# Designing a minibinder against a Pseudomonas CdiI immunity protein

The target is a CdiI immunity protein domain-containing protein from Pseudomonas.

Target sequence: MNKPLTELQQFFGAYFNQDWTEEYSSADEVIDSFLQDSSKDVIISVKKEILELINSYTNESDLQENLLYEQYCYYYYSHQWPSGLLWLSHIMKKFDKYLNTMKF

Starting binder sequence: MKRKKLSRKERLELLREEFLPFLAALEAAGFTEEEKKEAQRLLAQGKEGQKQVKRAVEARLKRAA

Predicted structure:
Amino acid sequence: MNKPLTELQQFFGAYFNQDWTEEYSSADEVIDSFLQDSSKDVIISVKKEILELINSYTNESDLQENLLYEQYCYYYYSHQWPSGLLWLSHIMKKFDKYLNTMKF
Amino acid sequence: MKRKKLSRKERLELLREEFLPFLAALEAAGFTEEEKKEAQRLLAQGKEGQKQVKRAVEARLKRAA
């Protein structure tokens, strides 16, 4: 693989990998772990890419396929969320809350 | 249930040095794009799906031998 990974691919593929449930009890715990591990700049970059993804895919099926096949997200979010839009919006809200607490 | 939590660097190493090369190896073993997508879908189903992918890879390698 010679192509550099995007920050979004690194977020989903590294944290929501195929074995994520062996380390974490919930998707929110995974998100919190990423936030604790990452610099402000990485968090901002991932948030920006999530927004771009939401704006690029208005069809839920297309969004779901992109998340799994292109972003390597192995969390089956539809078990807890009515749509990828709502789950991704939840992620961005968690990011905003965390960024607000970082001060500076 | 809980396991030792990996650092961000360690997670990125697993992605780049184990997972992505595994996908490339499926292509080298003759998996079509659709078969690769099915494997990714099965991996997302947890341990049972991972076992099915391992069986499919083993079967393909035996036929190729």
């Amino acid at each position: 693989m010679n192509k550099p990974l995007t920050e979004l691919q690194q977020f989903f593929g590294a944290y929501f990998n195929q074995d994520w449930t062996e380390e974490y009890s919930s998707a929110d715990e995974v998100i919190d772990s990423f936030l604790q591990d990452s610099s402000k700049d990485v968090i901002i970059s991932v948030k920006k890419e999530i927004l771009e993804l939401i704006n690029s895919y208005t069809n839920e099926s297309d969004l779901q396929e992109n998340l799994l096949y292109e972003q390597y997200c192995y969390y089956y979010y539809s078990h807890q969320w009515p749509s990828g839009l709502l789950w991704l919006s939840h992620i961005m809200k968690k990011f905003d809350k965390y960024l607000n607490t970082m001060k500076f | 249930m809980k396991r030792k939590k990996l650092s961000r660097k360690e997670r990125l190493e697993l992605l780049r040095e184990e997972f992505l090369p595994f996908l490339a190896a499926l292509e080298a073993a003759g998996f079509t794009e659709e078969e690769k997508k099915e494997a990714q879908r099965l991996l997302a189903q947890g341990k049972e799906g991972q076992k099915q992918v391992k069986r499919a890879v083993e079967a393909r390698l035996k036929r190729a031998a």

Every structure here, and every gain, loss or tie, is estimated by computation rather than measured.

## R11E and L20M

In the binder's first helix, R11 lies against target A14, Y15 and Y24, hydrogen-bonding to Y24 and forming a salt bridge with E23. Binder L20 touches target L5 and Y72. How does mutating both compare with the parent, the best design so far?

Prediction: The pair greatly destabilizes the complex, and no reliable binding pose emerges. A glutamate facing target E23 would turn attraction into repulsion, although L20M may contribute.

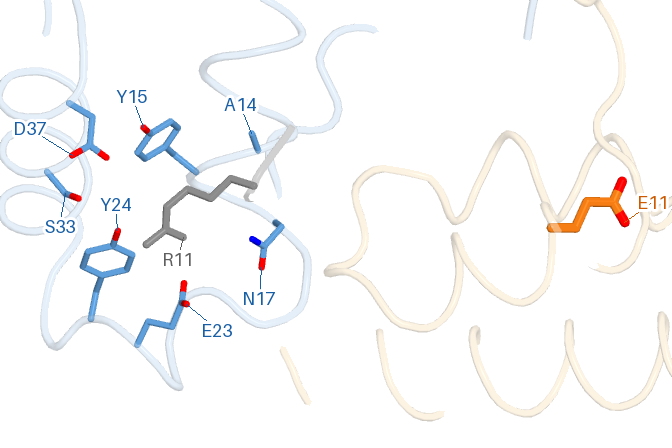
R11E, laid onto the parent's pose near target E23 and Y24, with the old side chain gray, the new one orange and target residues blue. Here and below, any dashes link polar atoms that lie close in one sampled model; the text goes by what most predictions agree on, which may be fewer bonds.

## M1Q and A44I

The binder's terminal M1 grazes target E22, while A44 in helix 2 rests on target Y74. What do glutamine and isoleucine do here?

Prediction: Stability is essentially unchanged, so the parent stays. Q1 finds no lasting partner, and I44 adds target Y76 to its contacts without evident benefit.

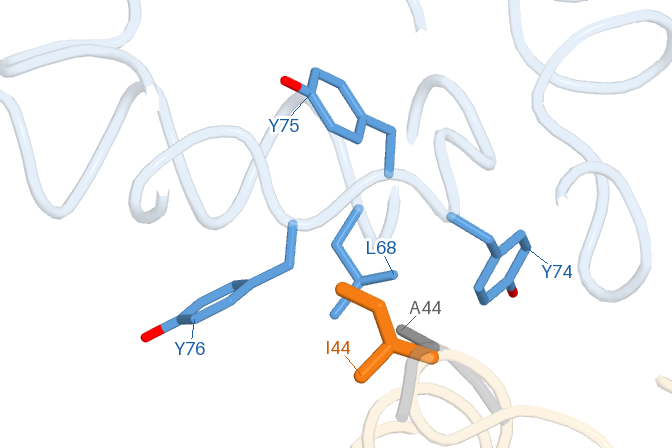
A44I near target Y74 and Y76.

## K5R and Q40I

K5, in the binder's opening loop, only brushes target Y24. Q40 in helix 2 leans on target Y69 and hydrogen-bonds to Y74. Does replacing them matter?

Prediction: The variant is expected to bind about as well as the parent and is not kept. R5 hydrogen-bonds to target S33 and Q36 and pairs with D37, while I40 meets target L68 and Y69. New contacts need not bring a net gain.

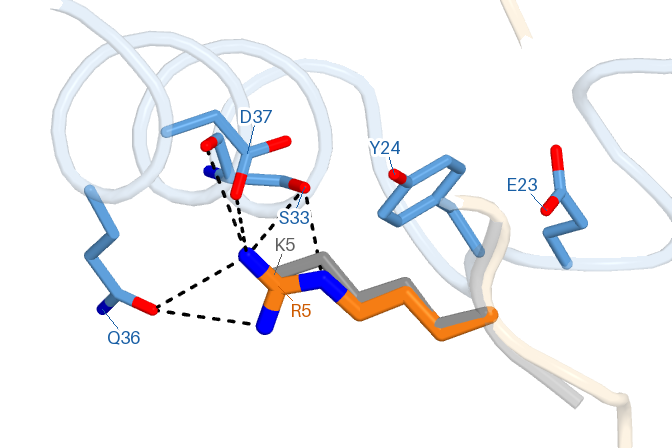
K5R near target S33, Q36 and D37.

## Q40I

What if binder Q40, beside target Y69 and Y74, is the only residue changed?

Prediction: The effect is neutral, and the parent stays. I40 trades the hydrogen bond to target Y74 for nonpolar contact with L68, and some contacts elsewhere lapse. Gains and losses may cancel.

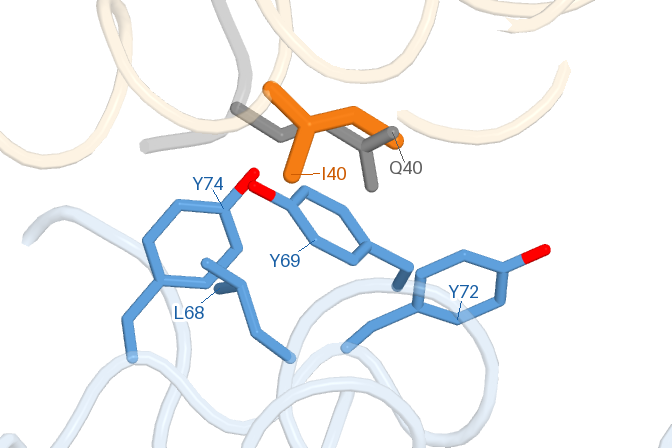
Q40I near target L68, Y69 and Y74.

## L15Y

L15, in the binder's first helix, sits against target L5 and G13. How does tyrosine fare there?

Prediction: A weaker binder is expected, with no dependable pose. Glycine has no side chain, so binder L15 probably lies close to the target's backbone, where a large ring would be hard to accommodate.

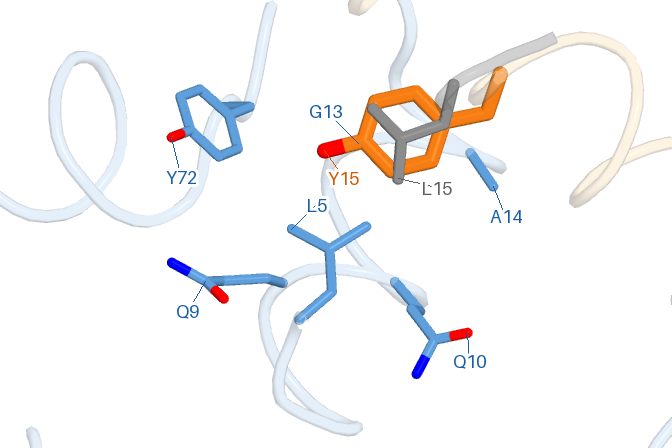
L15Y near target L5 and G13.

## L6S

Just before helix 1, binder L6 makes only glancing contact with target E23. What happens with a small polar residue?

Prediction: L6S stabilizes the complex and enters the parent. The backbone of S6 hydrogen-bonds to target E23, although binder R3 and R16 each give up an interaction. Serine often caps the start of a helix, and may position this backbone better.

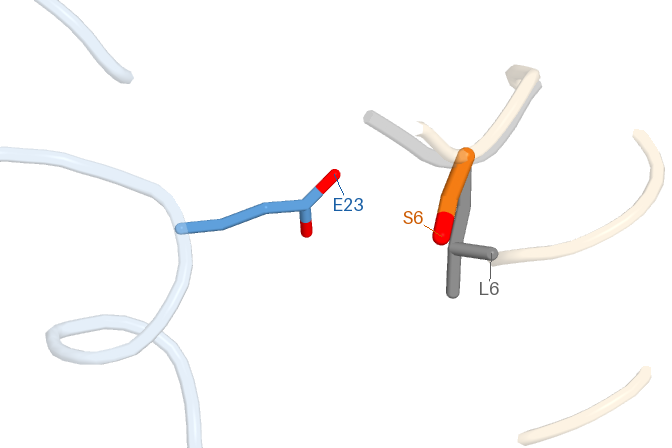
L6S beside target E23.

## R41Y

In the new parent, R41 of helix 2 touches and hydrogen-bonds to target Y69, with a backbone-mediated bond to Y76. Can tyrosine take its place?

Prediction: The variant is expected to be a weaker binder. Y41 only skims target L68 and Y69, and the hydrogen bonds disappear. The rigid ring probably cannot reproduce arginine's flexible reach.

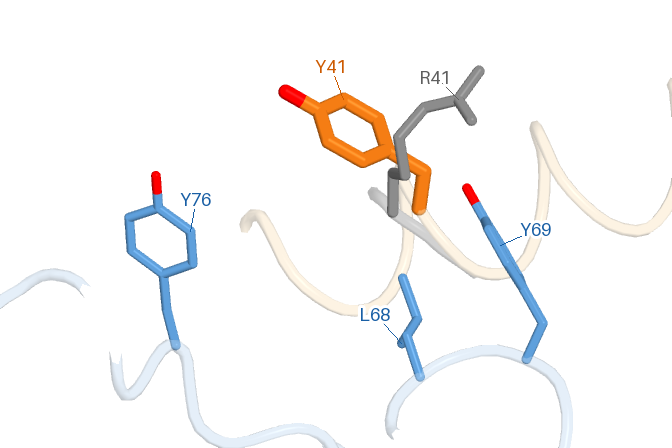
R41Y near target L68, Y69 and Y76.

## L15I

Binder L15 now contacts target L5, G13 and A14. Does its isomer behave the same way?

Prediction: Isoleucine strongly destabilizes the complex, leaving the pose uncertain. It is equally large but branches nearer the backbone, so shape seems to matter here as well as hydrophobicity.

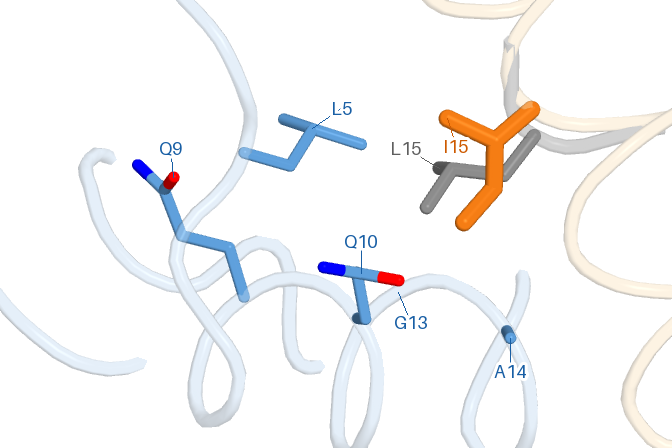
L15I near target L5, G13 and A14.

## R11K and K47P

Binder R11 engages target A14, Y15, E23 and Y24. K47 in helix 3 forms salt bridges with target D19 and E22. What follows from changing both?

Prediction: This variant is expected to be a stronger binder and becomes the parent. K11 preserves arginine's interactions, P47 has no persistent target contact, and binder K2 and R3 settle against target E22 to Y24. The opening loop may fit better, but neither mutation can be credited alone.

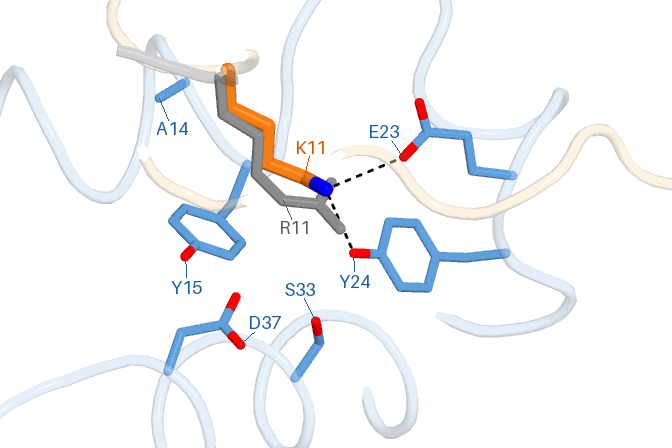
R11K near target A14, Y15, E23 and Y24.

## F19I and L43F

F19 in the binder's first helix touches target Y72 and Y74, and L43 in helix 2 also meets Y74. What if the aromatic ring moves from position 19 to 43?

Prediction: The complex is stabilized, and both mutations are carried forward. I19 contacts target N17 and Y74, and F43 contacts Q18 and Y74. Binder L14, L15 and E18 also gain partners, suggesting that the pair lets helix 1 sit more closely.

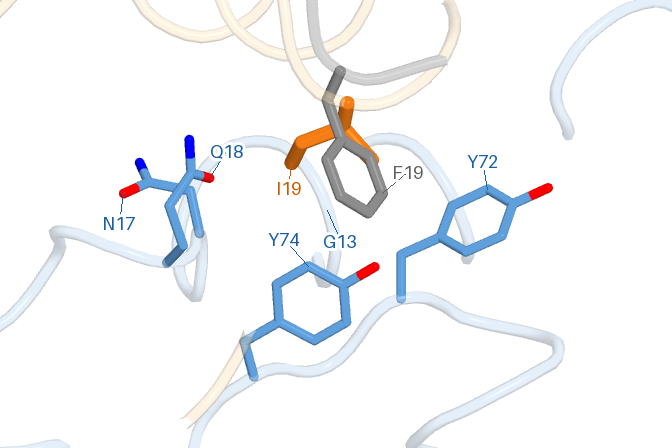
F19I near target N17, Y72 and Y74.

## L23F and Q45Y

Binder L23 in helix 1 lies on target Y72, and Q45 in helix 2 on target Y76. How do two more aromatic residues fare?

Prediction: A much weaker binder is expected. F23 still touches target Y72, but Y45 has no stable partner, and binder K2, L12 and L14 lose contacts. Added bulk may shift the binder, though either mutation could be responsible.

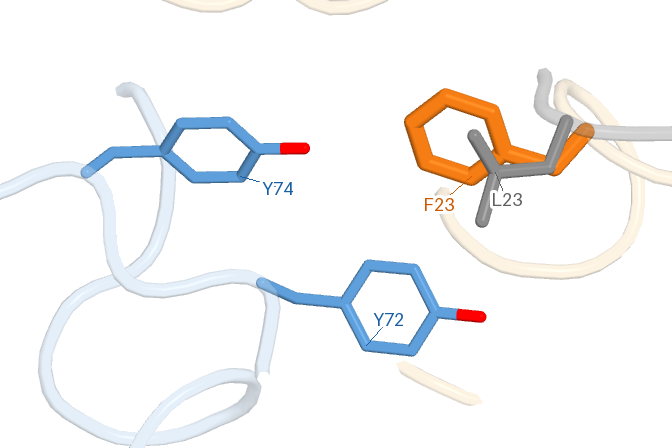
L23F near target Y72 and Y74.

## L12M

L12, in the binder's first helix, covers target Q10 and A14. Is methionine interchangeable with it?

Prediction: L12M destabilizes the complex. M12 keeps target Q10 but loses A14, and the salt bridge from binder R8 to target E7 goes too. Branched leucine probably fills this spot better than a slender, flexible chain.

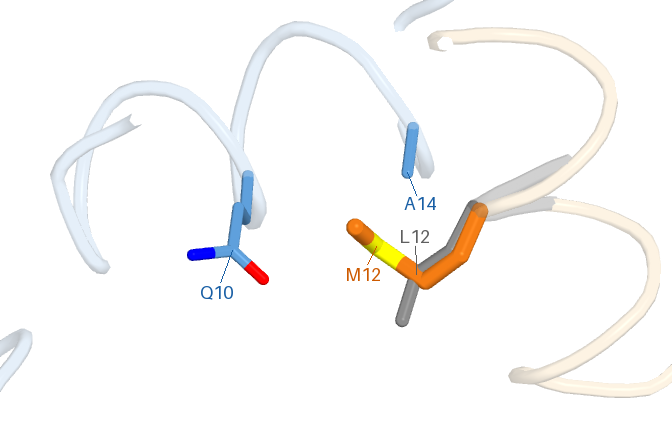
L12M near target Q10 and A14.

## L15G and Q45I

Binder L15 now nestles among target L5, Q10, G13 and A14, while binder Q45 touches target Y76. What comes of glycine and isoleucine at these positions?

Prediction: Stability drops sharply, and no convincing pose is found. Glycine would leave a cavity and loosen helix 1, a plausible cause, though Q45I is not tested separately.

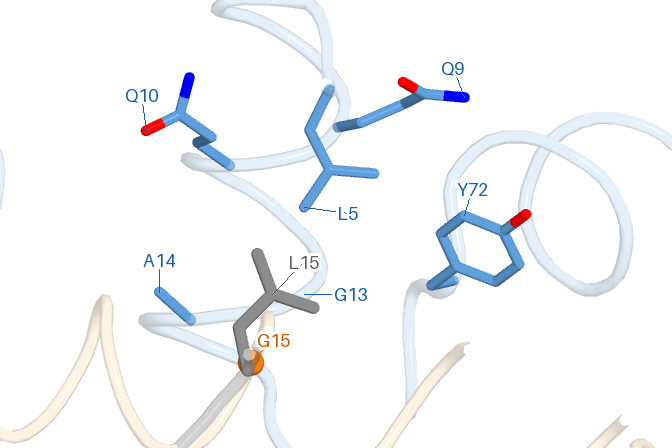
L15G near target L5, Q10, G13 and A14.

## Q40I

In the current parent, Q40 touches target Y69 and hydrogen-bonds to its backbone and to Y74. What does isoleucine do in this setting?

Prediction: The variant is expected to be a stronger binder and becomes the parent. I40 contacts target L68 and Y69, and now Y74 as well. The same mutation was neutral earlier, so intervening changes, perhaps I19 and F43 around target Y74, may have made the site suit a nonpolar residue.

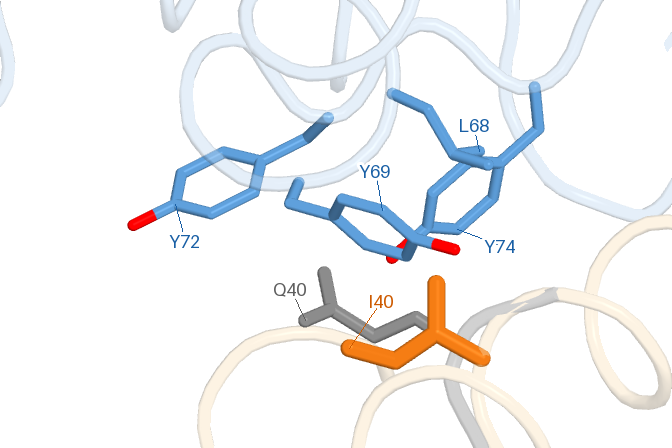
Q40I near target L68, Y69 and Y74.

## L15Y

With I40 in place, binder L15 touches target L5, Q10 and G13. How does this parent respond to tyrosine?

Prediction: The complex is greatly destabilized. Y15 of the binder reaches target A14 and Y72 but loses Q10, while binder R8, L12 and L14 shed contacts. The ring may wedge helix 1 away from the target.

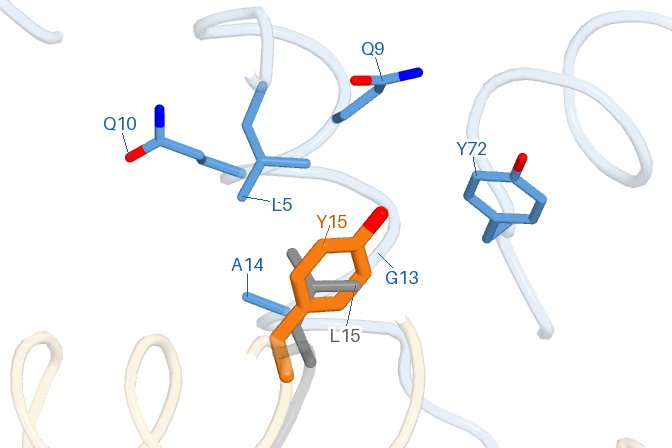
L15Y near target L5, G13, A14 and Y72.

## R3K and K11R

Binder R3 holds target E22 through close contact, a salt bridge and a bond between their backbones. Binder K11 engages target A14, Y15, E23 and Y24. Does swapping them, with charges preserved, matter?

Prediction: The variant is expected to be a far weaker binder and is dropped. R11 makes the same contacts as lysine, whereas K3 lets go of target E22. That points toward R3K, although the two effects are not separated.

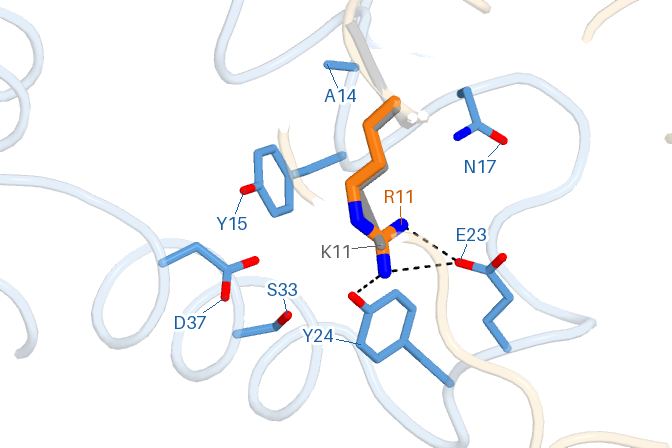
K11R near target A14, Y15, E23 and Y24.

## What this target wants from a binder

The best design carries L6S, R11K, F19I, Q40I, L43F and K47P. It is predicted to bind much more strongly than the starting design, with a confidently modelled interface.

Final binder sequence: MKRKKSSRKEKLELLREEILPFLAALEAAGFTEEEKKEAIRLFAQGPEGQKQVKRAVEARLKRAA

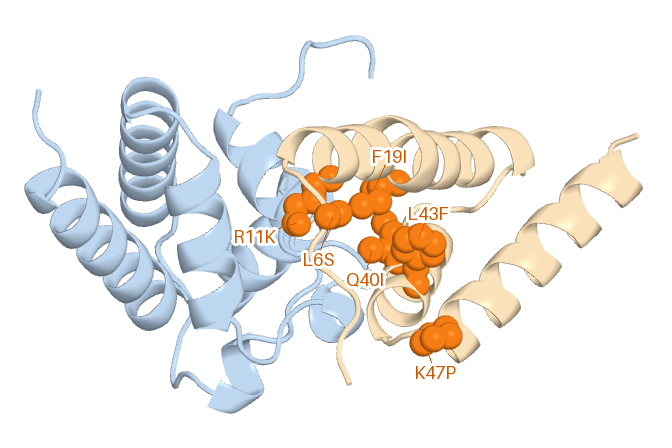
The final complex, with the target pale blue, the binder pale orange and side chains that differ from the start as orange spheres.

The predictions favor leucine at binder position 15, against target L5, Q10 and G13, and at position 12, over target Q10 and A14. They also favor a nonpolar cluster around target L68, Y69, Y72 and Y74, supplied by binder I19, L20, L23, I40 and F43, with binder R41 hydrogen-bonding to target Y69.

At the target's acidic E22 and E23, the preferred design offers arginine at binder position 3, serine at 6 and a positive side chain at 11, the last being lysine.

The predictions argue against tyrosine or isoleucine at binder position 15, methionine at 12 and tyrosine at 41. Judging only from paired mutations, they also caution against glycine at 15, glutamate at 11, lysine at 3, and aromatics at 23 and 45 together.